# Side-chain changes in a minibinder against an insect lysozyme

An arginine projected from a loop of the target, a lysozyme from Neoptera, and met both helices of a 63-residue minibinder. All structures and outcomes described here were computed, and none was tested in the laboratory.

Target sequence: MAASPKHYVWFLVYFCSLLIIIQGAKYVSNLGPLCMKCLCHASTSCNVSFGCQRGYCGPFYIPRHYWVDSGRVTLPDDDPDRDNAFADCSRDYMCSQKIVENYMAKWGMDCNRDGVTDCNDYAALLFYGKDECEKSLSSTNFGRRYATCNPSSGIPLLV

Starting binder: QPISSSYFKNPKFYQIFLELERRYAQLKSRIASSGGSGSEELEEELEALDDLAERFFAKVEKQ

Co-folded model of the target and the binder:
């Protein structure tokens, strides 16, 4: 540890940078590629050209209040207080995936009380929101499309 | 993708939301009656309504 001051500082900067990178990586259990695909499929058929309709934007059909609850994720160098920041992020496929990931990291829970937090819960969280995710998807168009995309869901189709 | 009435802290905002939903339902019916694509006028009305909805929800966020 008797290194010159420059080597000591360089080591500390490198070590602190690694810690920052580790803390910036959020893991959301059971929110894998198939789950994400099925969420956008159930929403808009993963339509990256969806735009905005009725105040809902992008391939995940995200409303502004969902975006707020996710932490107001934006495109690089954007301002979350800019009115269009919501729509621009939601319409961008990579940015909208971060909205969903952040939402599930903050609000993920065992909504259907089956003992795990998995894609069935994330589907309910996306469709109903954090306060109502206990409601069944089985009678909804979203739920039918989700179950078709993810057949291991076990969601019964009642129509 | 329902929006709960509890999202709206001000009941006036909820009434505006219900009016927006009514206008969308009416416009959807008019577009369907015109053969699915609608006239240029109907498409302009839809775009105006979508813009109004976006401005409205931006205001609701700042409530």
């Amino acid at each position: 540890m008797a290194a010159s001051p420059k080597h000591y500082v360089w080591f500390l900067v490198y070590f602190c940078s690694l810690l920052i990178i580790i803390q910036g990586a959020k893991y959301v259990s059971n929110l894998g590629p198939l789950c994400m695909k099925c969420l956008c499929h159930a929403s808009t058929s993963c339509n990256v050209s969806f735009g905005c309709q009725r105040g809902y934007c992008g391939p995940f059909y995200i409303p502004r209040h969902y975006w707020v609850d996710s932490g107001r994720v934006t495109l690089p160098d954007d301002d979350p207080d800019r009115d269009n920041a919501f729509a621009d992020c939601s319409r961008d496929y990579m940015c909208s995936q971060k909205i969903v990931e952040n939402y599930m990291a903050k609000w993920g829970m065992d909504c259907n009380r089956d003992g795990v937090t998995d894609c069935n819960d994330y589907a309910a969280l996306l469709f109903y929101g954090k306060d109502e995710c206990e409601k069944s998807l089985s009678s909804t168009n979203f739920g039918r499309r989700y179950a078709t995309c993810n057949p291991s869901s076990g969601i019964p189709l009642l129509v | 993708q329902p929006i709960s009435s509890s999202y709206f802290k001000n009941p006036k905002f909820y009434q505006i939301f219900l009016e927006l939903e009514r206008r969308y339902a009416q416009l959807k019916s008019r577009i369907a009656s015109s053969g699915g694509s609608g006239s240029e006028e109907l498409e302009e009305e839809l775009e105006a309504l979508d813009d109004l909805a976006e401005r409205f929800f931006a205001k609701v966020e700042k409530q």

Each round altered the baseline, the best design up to that point, and was compared with it.

## Round 1: Ile3Leu

Ile3, in the binder's N-terminal loop, rested against target Tyr56 and His65. With leucine there, predicted affinity decreased sharply. The variant could not be placed reliably on the target, suggesting that isoleucine's branched shape mattered beyond its hydrophobicity.

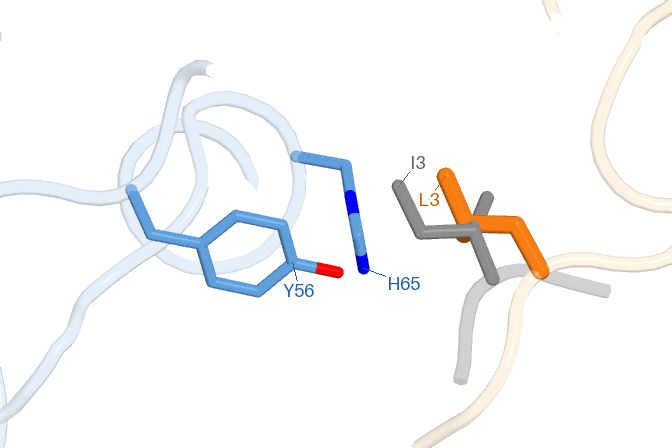
Ile3Leu overlaid on the earlier pose near Tyr56 and His65, with the old side chain gray, the new one orange and target residues blue. The close-ups each come from a single predicted structure, whose polar contacts are dashed; the text follows the consensus of the predictions, so the two can differ.

## Round 2: Glu61Pro

Glu61, in the binder's second helix, formed salt bridges with target Arg64 and Arg72 and touched Val68. The calculation strongly disfavored proline. No dependable binding mode emerged; proline removed the charge and may also have distorted the helix.

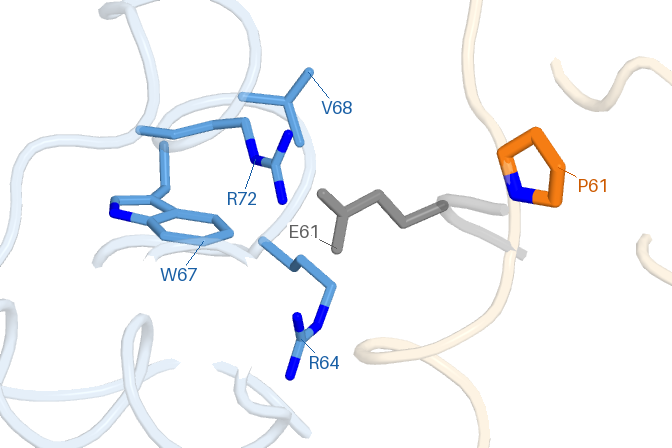
Glu61Pro overlaid on the earlier pose, with target Arg64, Trp67, Val68 and Arg72.

## Round 3: Glu21Met

From the first helix, binder Glu21 made a salt bridge to target Arg54, the loop arginine. Methionine brought a large decrease in predicted affinity. The pose became uncertain, plausibly because a neutral chain could not pair with the arginine.

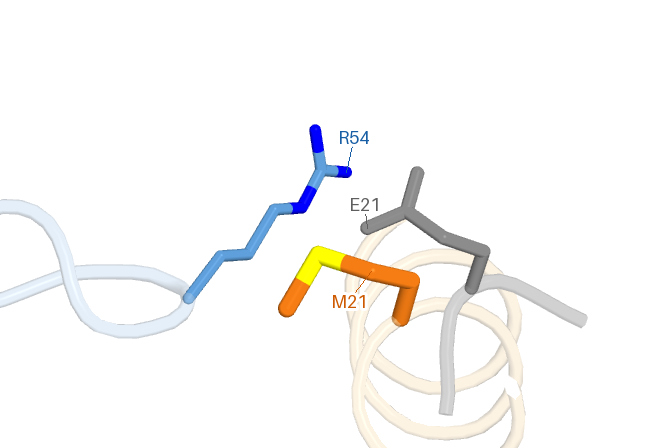
Glu21Met beside target Arg54.

## Round 4: Glu21Ser

Serine next replaced the same partner of target Arg54. This change was disfavored, and the binder's position was again unresolved. A short hydroxyl side chain probably offered neither the reach nor the charge of glutamate.

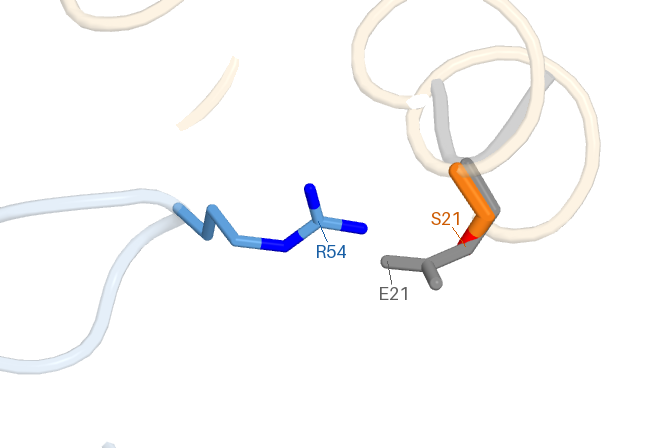
Glu21Ser overlaid on the earlier pose, with target Arg54.

## Round 5: Glu61Ser

Binder Glu61, which linked target Arg64 and Arg72, became serine. Predicted affinity decreased steeply, and no trustworthy complex was obtained. Since serine lacks proline's backbone constraint, this pointed to the loss of the glutamate side chain as a problem common to both.

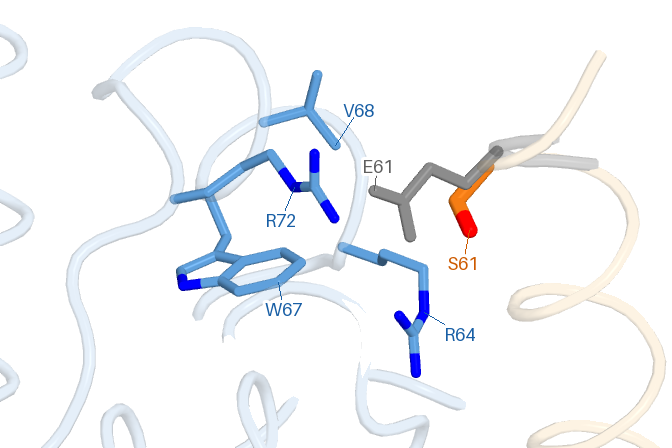
Glu61Ser overlaid on the earlier pose, with target Arg64, Trp67, Val68 and Arg72.

## Round 6: Gln1Glu and Glu21Tyr

Binder Gln1 touched target Tyr56, Tyr61 and Phe127, with a backbone hydrogen bond to Tyr56, while Glu21 paired with Arg54. The calculation disfavored the two changes together and left the pose in doubt. Losing the salt bridge may have sufficed, so the effect of Glu1 remained unknown.

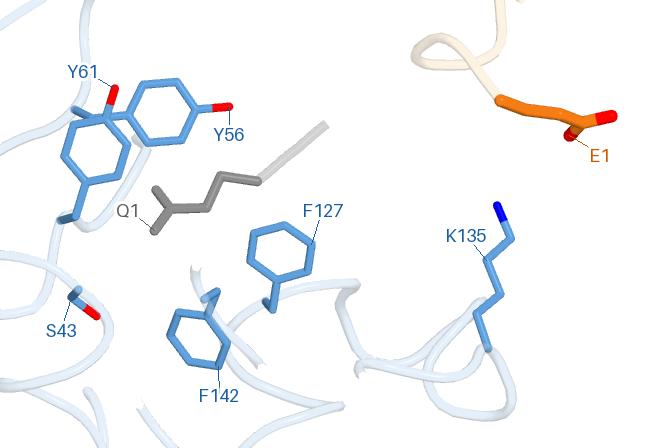
Gln1Glu overlaid on the earlier pose, with target residues including Tyr56, Tyr61 and Phe127.

## Round 7: Gln1Met and Ser4Lys

Binder Gln1 lay among the target's aromatic rings, and Ser4 only grazed target Glu132. Predicted affinity increased, and the pair entered the baseline.

Met1 kept the hydrogen bond to Tyr56, added a backbone-to-backbone bond with Phe127, and settled against Pro63, His65, Tyr66, Tyr128 and Gly129. Lys4 formed a salt bridge with Glu132. A flexible nonpolar chain seemed suited to the ring-lined patch, and a long cation to the acid, but their contributions were not separated.

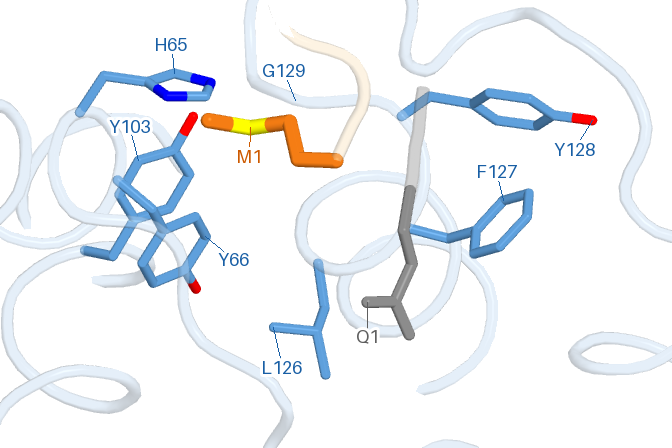
Gln1Met among target residues including His65, Tyr66, Phe127, Tyr128 and Gly129.

## Round 8: Ala53Tyr

Ala53, in the binder's second helix, had only marginal contact with target Arg54 and Gly55. Tyrosine was favored by the calculation and carried forward. It lay against Arg54, probably giving the arginine a broad surface that a methyl group could not.

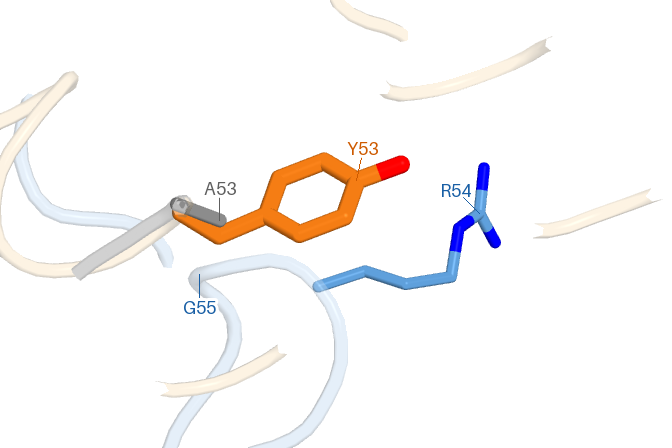
Ala53Tyr with target Arg54 and Gly55.

## Round 9: Tyr7His

Tyr7, in the binder's N-terminal loop, leaned on target His65. Histidine produced a large decrease in predicted affinity. It still touched His65, but binder Glu54 lost target Cys52 and binder Phe57 lost target Arg64. The local contact did not explain these distant losses.

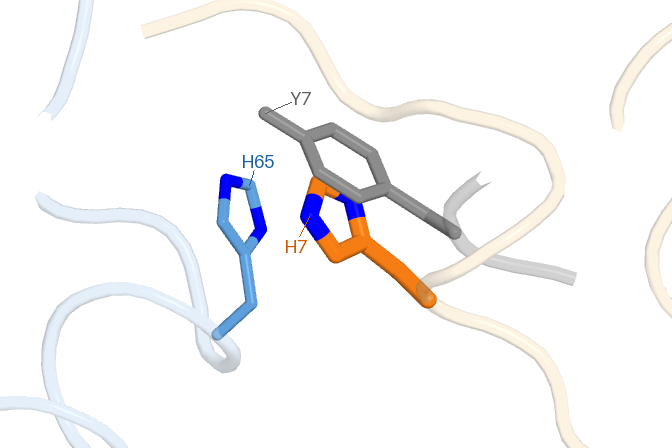
Tyr7His next to target His65.

## Round 10: Met1Tyr and Glu61Met

Binder Met1 occupied the patch around target Tyr66, and Glu61 paired with Arg64 and Arg72. The combination was strongly disfavored.

Tyr1 retained the backbone hydrogen bonds but no longer touched His65 or Tyr128. Met61 contacted Arg64, His65 and Val68 without salt bridges. Binder Pro2 gained Tyr128, whereas Ile3 lost His65 and Phe57 lost Arg64. The missing charge fitted the earlier results at position 61, although Tyr1 may have contributed.

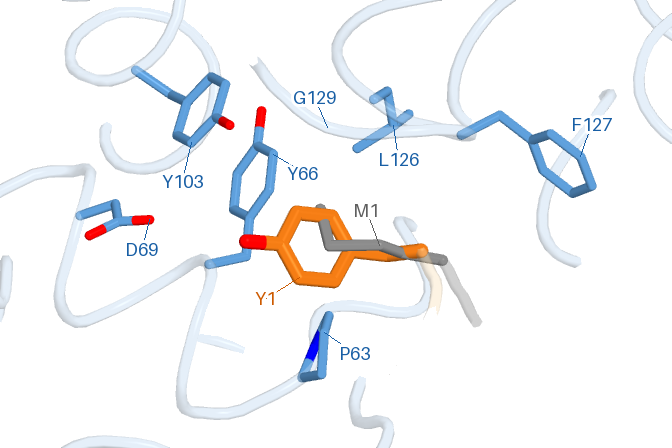
Met1Tyr among target residues including Pro63, Tyr66, Phe127 and Gly129.

## Round 11: Tyr7His and Tyr53Ile

These binder tyrosines rested on target His65 and Arg54, respectively. Replacing both decreased predicted affinity. Each new residue kept its partner, binder Ile3 gained a backbone hydrogen bond to Tyr56, and Ala58 reached Asp83. However, Lys4 lost its packing against Glu132 and Phe57 left Arg64. Because Tyr7His alone had been disfavored on this baseline, the decrease could not be assigned to isoleucine.

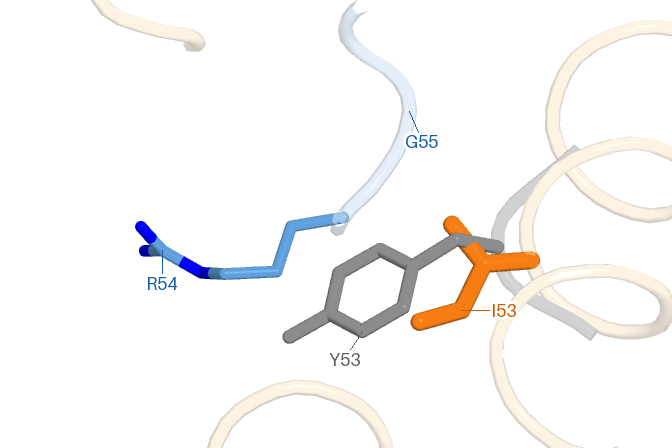
Tyr53Ile with target Arg54 and Gly55.

## Round 12: Ala58Glu and Lys62Asn

Near the end of the binder's second helix, Ala58 brushed target Arg64 and Lys62 formed a salt bridge with Asp83. Predicted affinity decreased greatly, and the model found no convincing pose. The pair removed a positive charge and added a negative one near target Asp81 and Asp83, either of which could have been responsible.

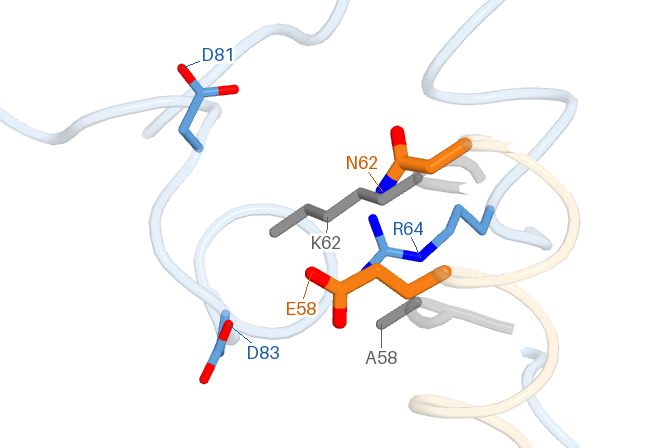
Ala58Glu and Lys62Asn with target Arg64, Asp81 and Asp83.

## Round 13: Glu21Gln and Tyr53Trp

Both original binder residues engaged target Arg54, Glu21 through charge and Tyr53 through packing. The calculation strongly disfavored this variant, whose placement was unreliable. Glutamine preserved glutamate's shape without its charge, so the result was consistent with a need for the salt bridge, though tryptophan's bulk could also have interfered.

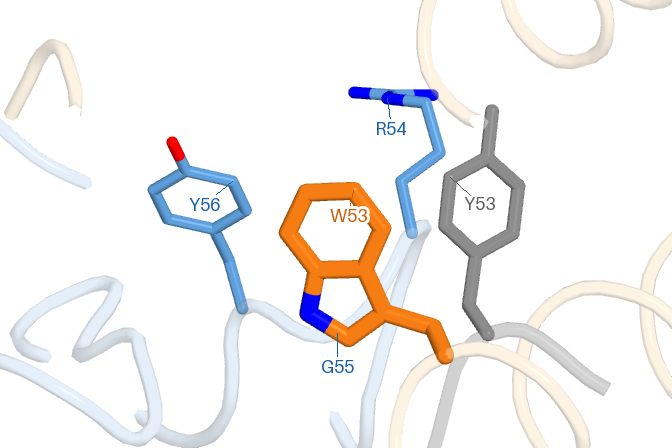
Tyr53Trp with target Arg54, Gly55 and Tyr56.

## Round 14: Glu54Met

Binder Glu54, in the second helix, touched target Cys52. Methionine increased predicted affinity and joined the baseline. It kept that contact and extended to target Gly55, Cys57 and Phe86. This largely nonpolar surface probably accommodated a thioether more readily than a carboxylate, which is costly to bury.

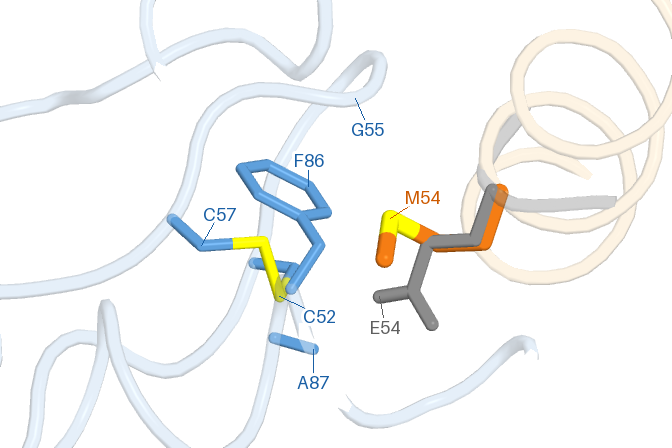
Glu54Met with target Cys52, Gly55, Cys57, Phe86 and Ala87.

## Round 15: Tyr7His

Binder Tyr7, still against target His65, was changed to histidine on the baseline containing Met54. Predicted affinity was essentially unchanged, and tyrosine was retained. His7 maintained the contact with His65. The contrast with round 9 suggested that Met54 steadied the second helix on the target enough to tolerate this change.

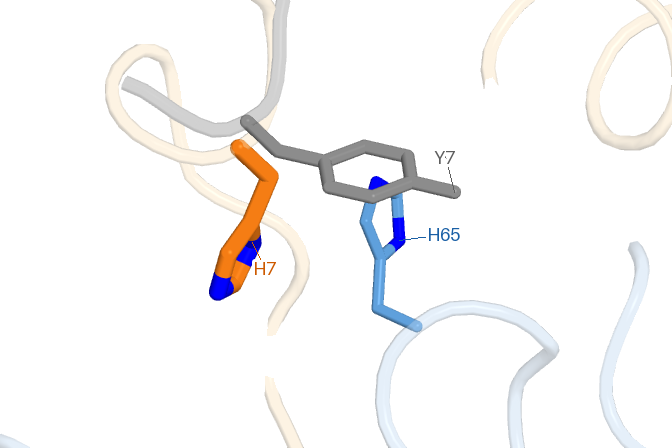
Tyr7His beside target His65.

## Round 16: Phe56Leu

Phe56, in the binder's second helix, had no persistent contact with the target. Leucine was neither favored nor disfavored, and the baseline stood. It too stayed clear of the interface, which probably explained the neutral result.

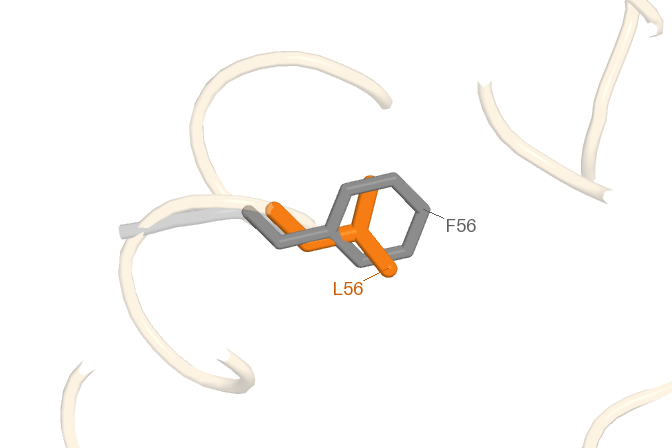
Phe56Leu, with no target residue near enough to be drawn.

## Final design and preferences of the site

The best design came from round 14 and carried Gln1Met, Ser4Lys, Ala53Tyr and Glu54Met. Its interface was modelled with confidence, and its predicted affinity was far above that of the starting binder.

Final binder: MPIKSSYFKNPKFYQIFLELERRYAQLKSRIASSGGSGSEELEEELEALDDLYMRFFAKVEKQ

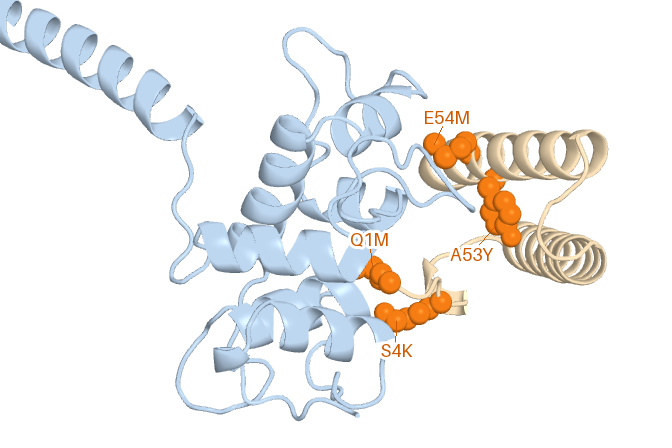
The final complex, with the target pale blue, the binder pale orange and side chains that differ from the start as orange spheres.

The predictions favored a binder that matched the target's charges, with Glu21 facing Arg54 and Glu61 facing Arg64 and Arg72. Binder Lys4 and Lys62 paired with target Glu132 and Asp83, although neither was tested alone. Around target Arg54, an aromatic residue at binder position 53 was preferred to alanine, alongside the unvaried packing of Tyr24 and the hydrogen bond from Asp50 to the arginine's backbone.

Nonpolar surfaces were best served by Met54 against target Cys52, Cys57 and Phe86, by Ile3 against Tyr56 and His65, and, together with Lys4, by Met1 near Tyr66 and Tyr128. Tyrosine was the safer choice at binder position 7, since histidine was tolerated only with Met54, while position 56 accepted leucine. The calculations argued against neutral residues at positions 21 and 61, leucine at position 3, a carboxylate at position 54, and the combination of Glu58 and Asn62 near the target's aspartates.